How does an antibody grip a loop that offers so little side chain to hold? Our site is built around a stretch rich in glycine, alanine and serine, with a methionine in the middle and a mixture of hydrophobic, polar and charged groups on either side. It belongs to the EIIB type-2 domain of the mannitol-specific PTS component EIICB from Mycoplasma pneumoniae.

Here is the target: SQVTFVCDAGMGSSTMGAAIFRKELKNQNIEDITVINKAIVDLKDEKVIITISQLYDRVKAKRADATIYTINQFLDKQGYLTIIEKIKNEKN

And here is our starting antibody Fv: VH: QVQLQESGPGLVKPSQTLSLTCSFSGFSFSTRGVGLGWIRQPSGKGLEWLAHITSKDSKDYNPSLKSRLTISKDTSKNQVSLKITSVTAADTAVYFCARNDFEKPAFSSWGQGTLVTVSS VL: DIQMTQSTSSLSASVGDRVTITCRASQSVDLIVNWYQQKPGKAVKLLIYWASRLASGVPSRFSGSGSGTDYTLTISSLQQEDFATYFCQQGLLIPVTFGQGTKLEIK

Folding the sequences together gives this model.
């Protein structure tokens, strides 16, 4: 499965958050989730999205049918742990 | 070596359209996560971001100027262009193009800039 | 729009000095703050990205720090070639915005 980290312009602001998330997946031995990054303007058919609260409405407008998780800031490790648990529970 | 070079008309009359070209070398614009942006600096003033275009042809514009700006790319010529319509003296500035990498989320390489003066 | 404010527009220092330049964002920018050096007639140079990461080829005397709304650029031992104007920039939200610059001058 795939999780897409979404930032505003093509400035890559979500890449640090994606790196933290990948590290936590590795720490939990989760190997079936691919993490990618995109700017809002590049969104097309992504199904599971992580972004910051400031971008939620714009992401939702473009991807109304996606599951969108929000965090208050991209460096929020605890937010990522919570999201990982939600993803694990939905598989079961 | 990444190189960027701006070219422009030097002098433009008010109400005309300003056309700028950024020629680049040392990287492929087909690379995932690469973009080019335009930033300007009026004399004695700060830097103002204008627009950005990605390798996938996604475009962002400064909302305060959006109605006057058009950014485009020509991958066969390794060029990115910016047009600014209906120019006034307020558009007099040094215009820079700059590359951003998604993996280094900053303007990692800049051109030397080209001065454009709007004068009758 | 996120405003980036550099409270000091001009700063005088001597070679060998430790220099700190500050930048404040009008709202939290999540460490997406970059620092640039500008000299007349030269291309603008990226120094620091993501608040604290040193760009390739930049001397280690340059460092960055900060969080939330408050960010700093530090030059640990100022060199002759470091006299320039320094800009901070946020990349979190469109429009991308820059501080107005801090000119570092020889004392």
């Amino acid at each position: 499965s795939q999780v897409t980290f979404v930032c505003d312009a093509g400035m890559g602001s979500s890449t640090m958050g994606a790196a933290i998330f990948r590290k936590e997946l590795k720490n939990q031995n989760i190997e079936d989730i691919t993490v990618i990054n995109k700017a809002i303007v590049d969104l097309k058919d992504e199904k599971v999205i992580i972004t910051i609260s400031q971008l939620y409405d714009r992401v939702k407008a473009k991807r109304a049918d996606a599951t969108i998780y929000t965090i208050n800031q991209f460096l929020d490790k605890q937010g990522y742990l919570t999201i990982i648990e939600k993803i694990k529970n939905e598989k079961n | 070596q990444v190189q960027l070079q701006e070219s422009g008309p030097g002098l433009v009359k008010p109400s005309q359209t300003l056309s700028l070209t950024c020629s680049f070398s040392g990287f492929s614009f087909s690379t995932r996560g690469v973009g080019l942006g335009w930033i300007r600096q009026p004399s004695g003033k700060g830097l103002e971001w204008l627009a950005h275009i990605t390798s996938k042809d996604s475009k962002d514009y400064n909302p305060s100027l959006k109605s006057r700006l058009t950014i485009s790319k020509d991958t066969s010529k390794n060029q990115v262009s910016l047009k600014i319509t209906s120019v006034t003296a307020a558009d007099t500035a040094v215009y820079f193009c700059a590359r951003n990498d998604f993996e280094k989320p900053a303007f990692s390489s800049w051109g030397q800039g080209t001065l454009v003066t709007v004068s009758s | 729009d996120i405003q980036m404010t550099q409270s000091t527009s001009s700063l005088s220092a001597s070679v060998g000095d430790r220099v700190t330049i500050t930048c404040r964002a009008s709202q939290s920018v999540d460490l997406i703050v970059n620092w640039y050096q500008q000299k007349p007639g030269k291309a603008v140079k990226l120094l620091i990205y993501w608040a604290s990461r040193l760009a390739s080829g930049v001397p280690s005397r340059f460092s960055g720090s900060g969080s939330g709304t408050d960010y700093t650029l530090t030059i640990s031992s100022l060199q002759q070639e470091d006299f320039a104007t320094y800009f901070c920039q946020q990349g979190l939200l469109i429009p991308v915005t820059f501080g107005q610059g801090t000119k570092l001058e020889i004392k």

The structures and binding effects are all model predictions, and experiments might show something different. Binder residues carry HC or LC for the heavy or light chain, and residues without a prefix are the target's. Numbering runs sequentially along each chain. We compare each mutant with the parent, meaning the best design so far.

We begin in CDR-H3 with HC E103D, which is predicted to be neutral. Neither acid holds a steady contact with the target, so shortening the side chain probably has little to disturb. We keep the glutamate.

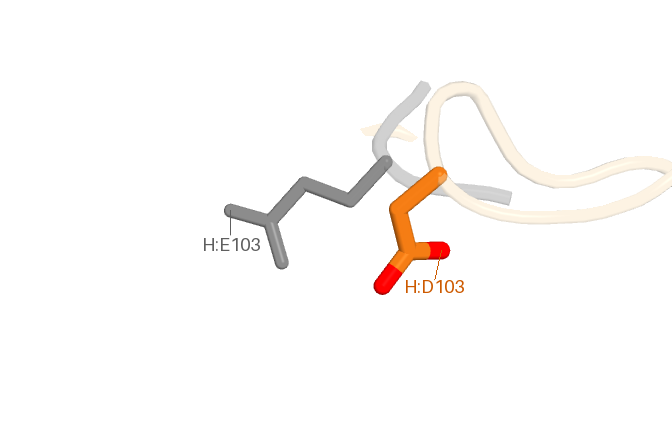
HC E103D, with the old side chain gray and the new one orange; target residues, blue in these close-ups, are too distant to appear here. Here and below, any dashes link polar atoms that lie close in one sampled model; the description keeps to bonds found in a majority of the models.

Pairing HC T54R with LC I94V sends computed binding up slightly. The threonine only grazes D42, whereas the longer, positive arginine forms a salt bridge with it. The valine keeps the isoleucine's backbone hydrogen bond to D8 and its packing against D8 and A9. The charge pair is a plausible source of the gain, though neither substitution is tested alone. Both carry forward.

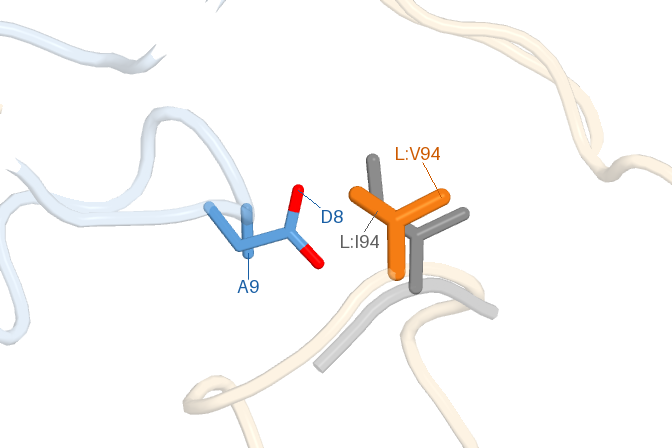
LC I94V beside target D8 and A9.

Now take HC D60Y, HC D101I and LC Q89W together. This mutant scores above the parent. At HC 60, an aspartate resting on V41 becomes a tyrosine that spreads over A9, G10, A39 and V41 and hydrogen bonds to D42. A ring with a hydroxyl may suit this nonpolar patch and its acidic edge better than another acid does. The tryptophan turns a glancing contact with M11 into packing, while HC 101 still only brushes that methionine. We cannot divide the credit, and all three stay.

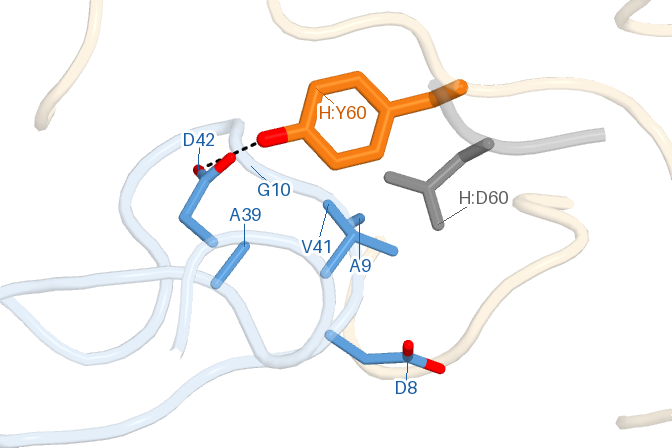
HC D60Y among target D8, A9, G10, A39, V41 and D42.

HC N100Y, on its own, is predicted to be beneficial. The asparagine lies against M11, while the tyrosine hydrogen bonds to the backbone of A9. Nearby, HC F102 gains a backbone-to-backbone bond with M11 and HC P105 settles onto G10, although HC H52 and HC Y60 give up some contacts. CDR-H3 seems to fit the loop's main chain better, a useful handle where side chains are small. This becomes the parent.

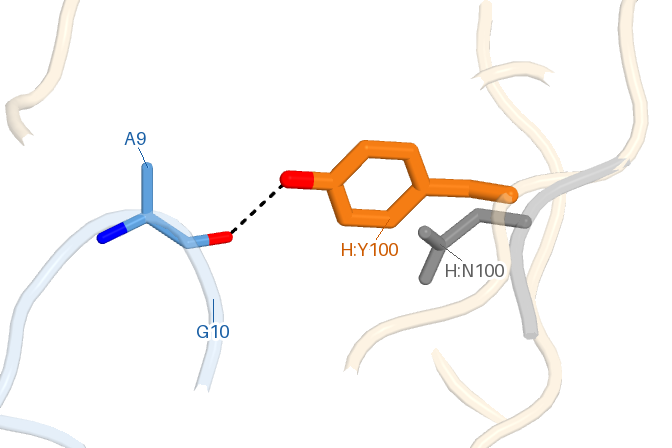
HC N100Y near target A9 and G10, with the old binder laid onto the new pose.

With HC Y100Q, LC D30S and LC G91K, computed binding goes down. The glutamine bonds to the backbone of G10 and M11 instead of A9. The serine stays against Q73, but loses S13 and trades the aspartate's bond to the F74 backbone for one to that of N72. The lysine, like the glycine before it, hardly engages. The pose shifts and links to D42 are lost, so no single substitution can take the blame. We keep none.

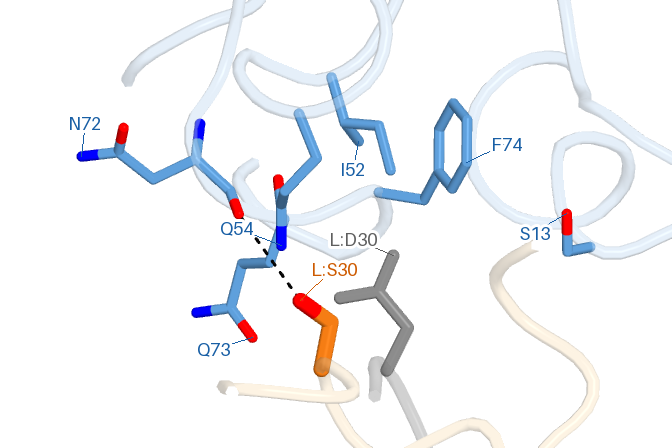
LC D30S with target residues including S13, N72, Q73 and F74.

In CDR-H1, HC R32E plus HC V34M scores level with the parent. Neither position has a lasting target contact before or after, which may be why even a charge reversal passes unnoticed. The parent stands.

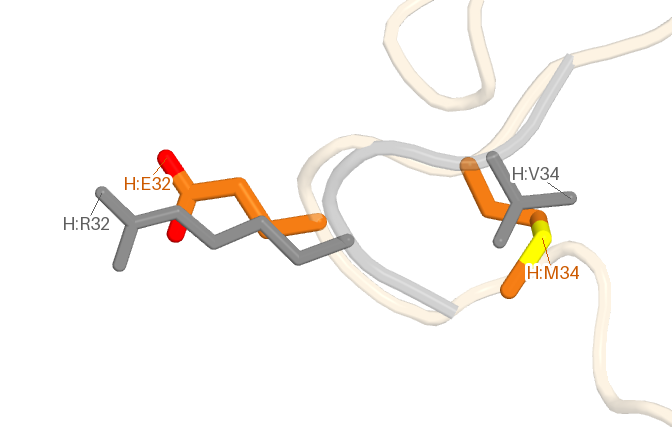
HC R32E and HC V34M, with no target residue near enough to draw.

What about LC L31Y? It is predicted to be neutral. The tyrosine rests against L75, which the leucine only skims, but LC I32 loses contact with G12. The extra packing brings no net gain, and the leucine stays.

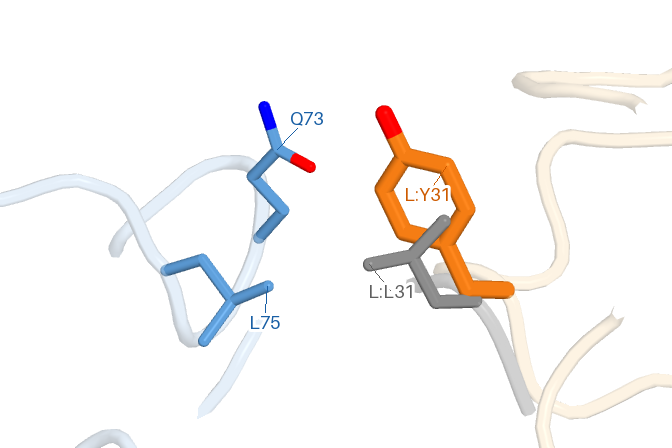
LC L31Y beside target Q73 and L75.

The reversion LC W89Q is predicted to be deleterious, though with some doubt. In this parent the tryptophan no longer touches the target steadily, and neither does the glutamine, so direct contacts do not explain the result. Loss of the HC R54 salt bridge suggests an indirect effect. We retain the tryptophan.

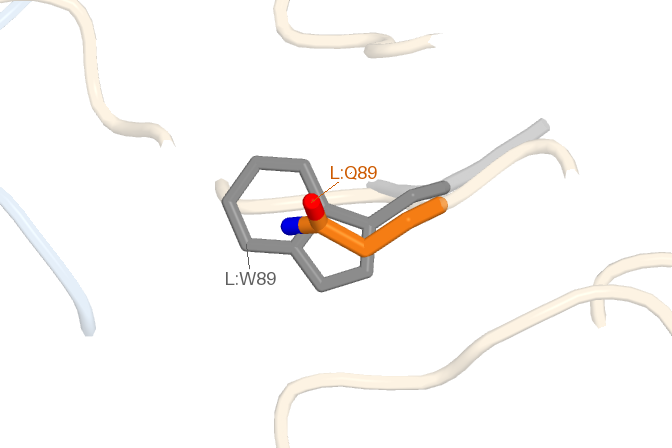
LC W89Q, with no target residue within drawing range.

Next comes HC R54Y, and computed binding goes down sharply. The salt bridge to D42 gives way to packing on G10 and a hydrogen bond to its backbone. The binder shifts, and HC Y100, HC F102 and HC P105 lose their holds on A9, M11 and G10. The new local contacts apparently cannot make up for that disruption, and the arginine remains.

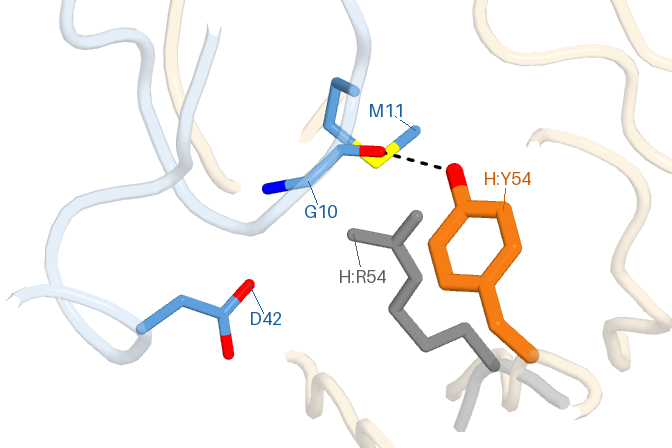
HC R54Y with target G10, M11 and D42.

HC E103N leaves computed binding about where it is. Acid and amide both just brush M11 and G12, and the amide also grazes T15. Notice that the HC R54 salt bridge disappears here at no evident cost. The parent is unchanged.

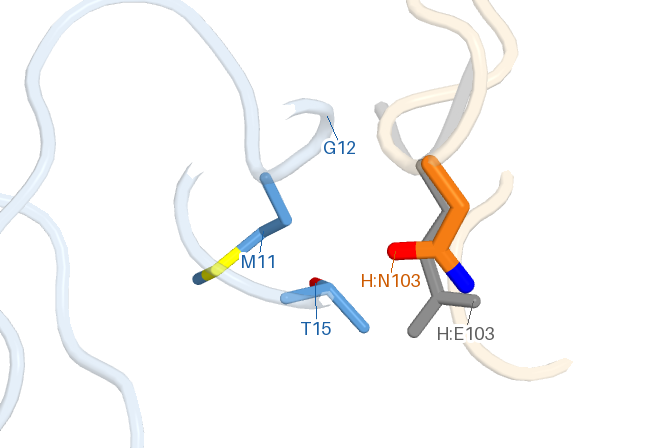
HC E103N near target M11, G12 and T15.

The combination of HC Y60Q, LC G91A and LC V94L is predicted to be neutral. The glutamine keeps V41 but lets go of A39, and the alanine stays at the fringe of A9 and G10. The leucine preserves the packing on D8 and A9 and the bond to D8, which uses the binder's backbone and so needs no particular side chain. New packing by HC F102 could be masking a loss. None is adopted.

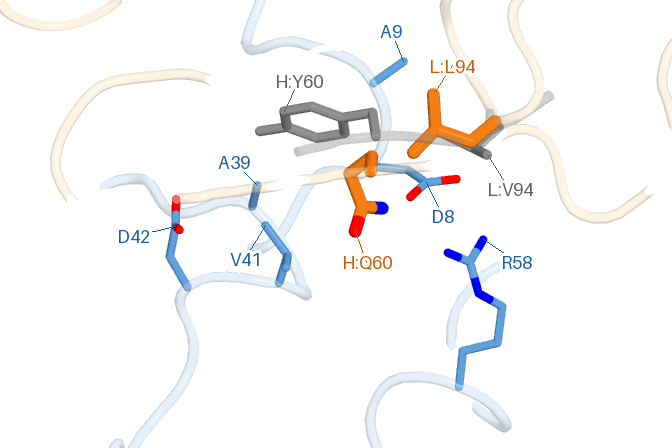
LC V94L and HC Y60Q with target residues including D8, A9, A39 and V41.

HC K59L scores about the same as the parent. Lysine and leucine each make only marginal contact with V41, so the target seems indifferent to charge here. We stay with lysine.

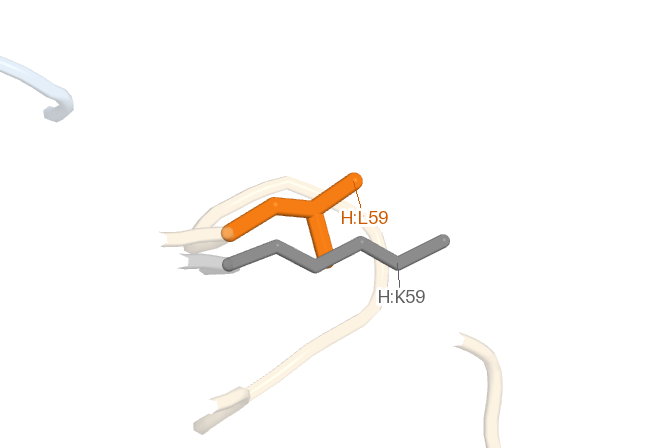
HC K59L, with no target residue close enough to show.

With HC R54N, the mutant scores far below the parent. The short, neutral asparagine loses the D42 salt bridge and finds no steady partner. The pose moves, and the same CDR-H3 contacts break as with tyrosine. Since the bridge can vanish harmlessly in another mutant, the arginine may also help position the binder in ways that this one contact does not capture. We keep it.

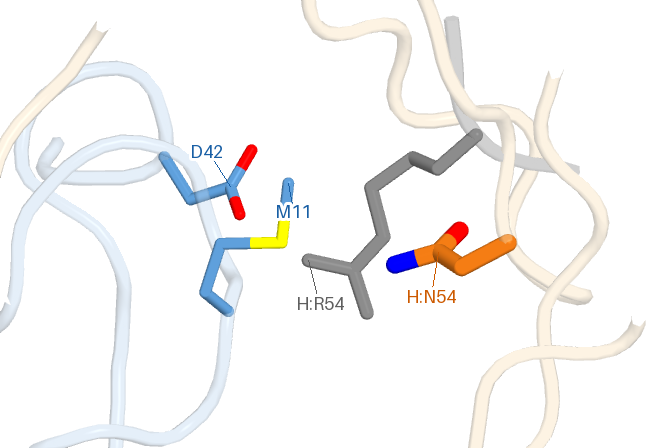
HC R54N with target M11 and D42.

Over in CDR-L2, LC W50L is predicted to be strongly deleterious. The tryptophan covers G12, S13 and M16, while the leucine reaches only M16. Again the binder shifts and CDR-H3 loses backbone bonds. A broad, flat ring can lie across small residues in a way that a branched side chain presumably cannot, and the tryptophan stays.

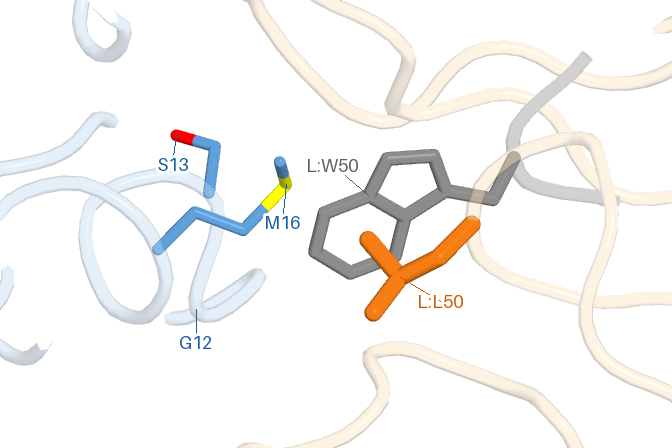
LC W50L against target G12, S13 and M16.

Put HC K59I, LC D30L and LC L93F together, and computed binding goes down. The isoleucine loses a faint touch on V41. At LC 30, leucine packs against I52 and F74 in place of S13 and Q73, and its side chain cannot hydrogen bond to the F74 backbone. The phenylalanine adds I52. In the shifted pose, bonds to D42 and A9 are lost, so hydrophobic contact seems a poor trade for these polar links. The parent holds.

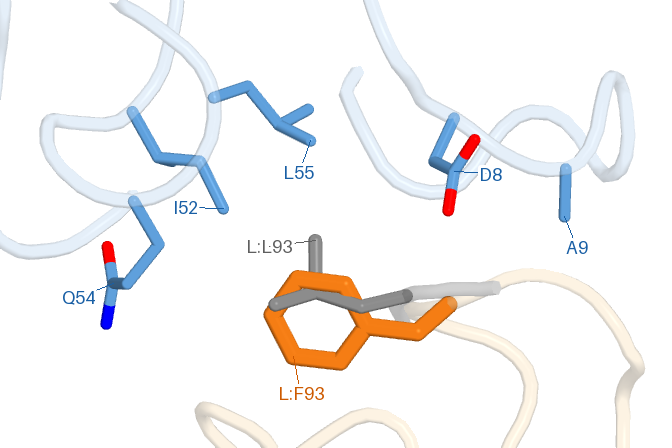
LC L93F in the triple mutant, with target D8, A9, I52, Q54 and L55.

LC L93V is predicted to be neutral. The smaller valine gives up Q54 but still meets L55, which suggests that L55 is the more useful of the leucine's two partners. The substitution is not carried forward.

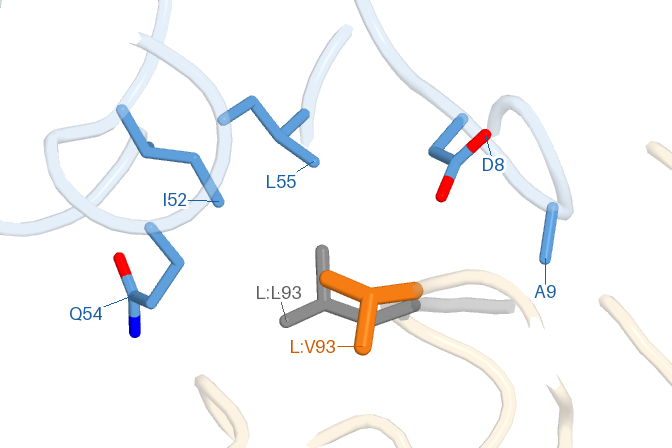
LC L93V near target I52, Q54 and L55.

By itself, LC L93F scores below the parent. The ring keeps Q54 and L55 and adds I52, yet HC P105 comes off G10 and LC I32 off G12. Those losses also occur in a neutral mutant, so the contacts are an incomplete explanation. Perhaps the ring is too bulky for a spot that accepts leucine or valine. Leucine stays.

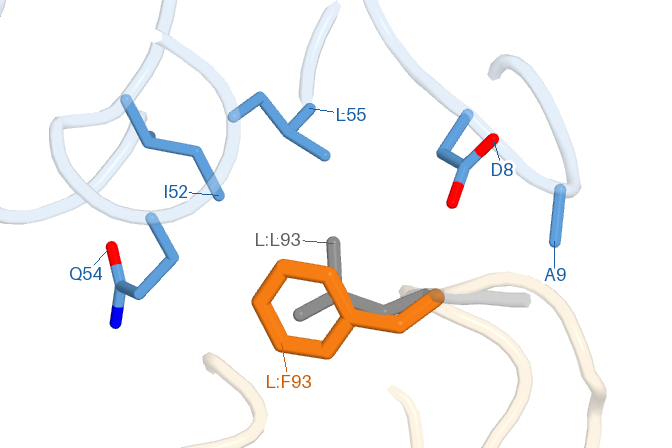
LC L93F alone, near target I52, Q54 and L55.

For HC E103H, computed binding is essentially unchanged. Histidine skims M11 and G12 just as glutamate does, consistent with a peripheral position that tolerates varied polar residues. We keep the parent.

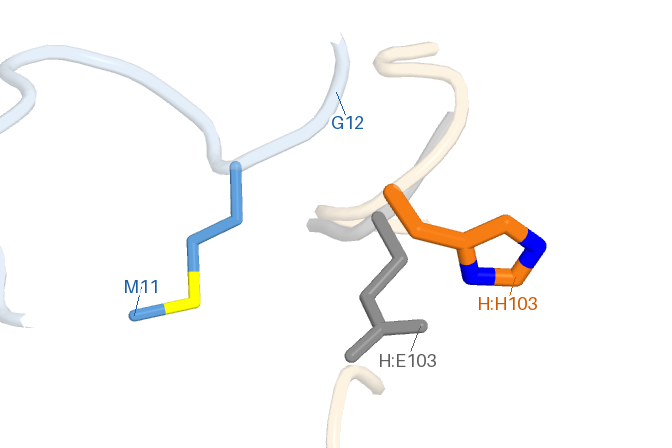
HC E103H beside target M11 and G12.

In CDR-L1, LC S28W is predicted to be beneficial. The serine scarcely reaches Q54. The tryptophan makes a backbone hydrogen bond to Q54, and it both packs against and hydrogen bonds to Q73. An indole offers a flat face and a hydrogen bond donor, which plausibly suits this glutamine-lined edge. The substitution is kept.

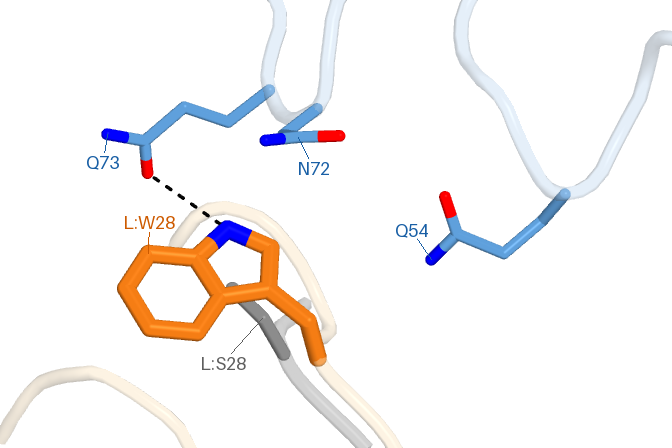
LC S28W with target Q54, N72 and Q73.

That gives us the best design of the series: VH: QVQLQESGPGLVKPSQTLSLTCSFSGFSFSTRGVGLGWIRQPSGKGLEWLAHIRSKDSKYYNPSLKSRLTISKDTSKNQVSLKITSVTAADTAVYFCARYIFEKPAFSSWGQGTLVTVSS VL: DIQMTQSTSSLSASVGDRVTITCRASQWVDLIVNWYQQKPGKAVKLLIYWASRLASGVPSRFSGSGSGTDYTLTISSLQQEDFATYFCWQGLLVPVTFGQGTKLEIK

It carries HC T54R, HC D60Y, HC N100Y and HC D101I, along with LC S28W, LC Q89W and LC I94V. Its computed binding is far above that of the start, and its interface is predicted with confidence.

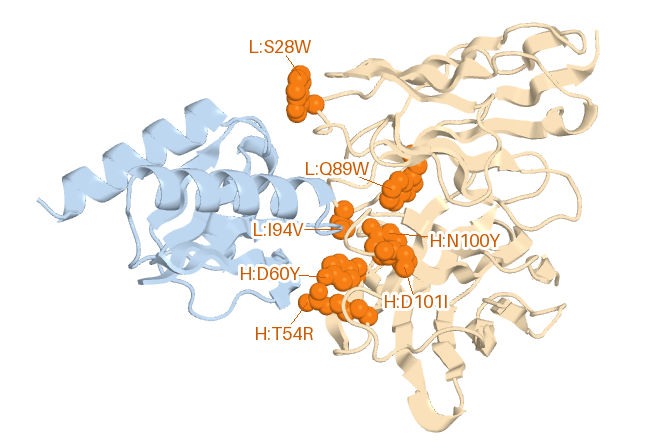
The whole final complex, with the target pale blue, the binder pale orange and side chains that differ from the start as orange spheres.

So what does this target want? At the central loop, the predictions favor hydrogen bonds involving the main chain: HC Y100 and LC L92 with A9, HC F102 with M11, and an aliphatic residue at LC 94 with D8. Around these, they favor tryptophan at LC 50 across G12, S13 and M16, and tryptophan at LC 28 against Q73. HC Y60 covers A39 and V41, and LC D30 bonds to S13 and the F74 backbone, though neither position is varied alone. Arginine is favored at HC 54, even though its salt bridge comes and goes and it is HC S58 that bonds to D42 in the final model. Tryptophan at LC 89 is probably worth keeping too.

The predictions argue against tyrosine or asparagine at HC 54, against shrinking LC W50 to leucine, and against phenylalanine at LC 93, where a modest aliphatic side chain on L55 is enough. They show little to gain at HC 32, HC 34, HC 59 or HC 103. Above all, they favor adding contact in ways that leave the hold on the loop's backbone intact.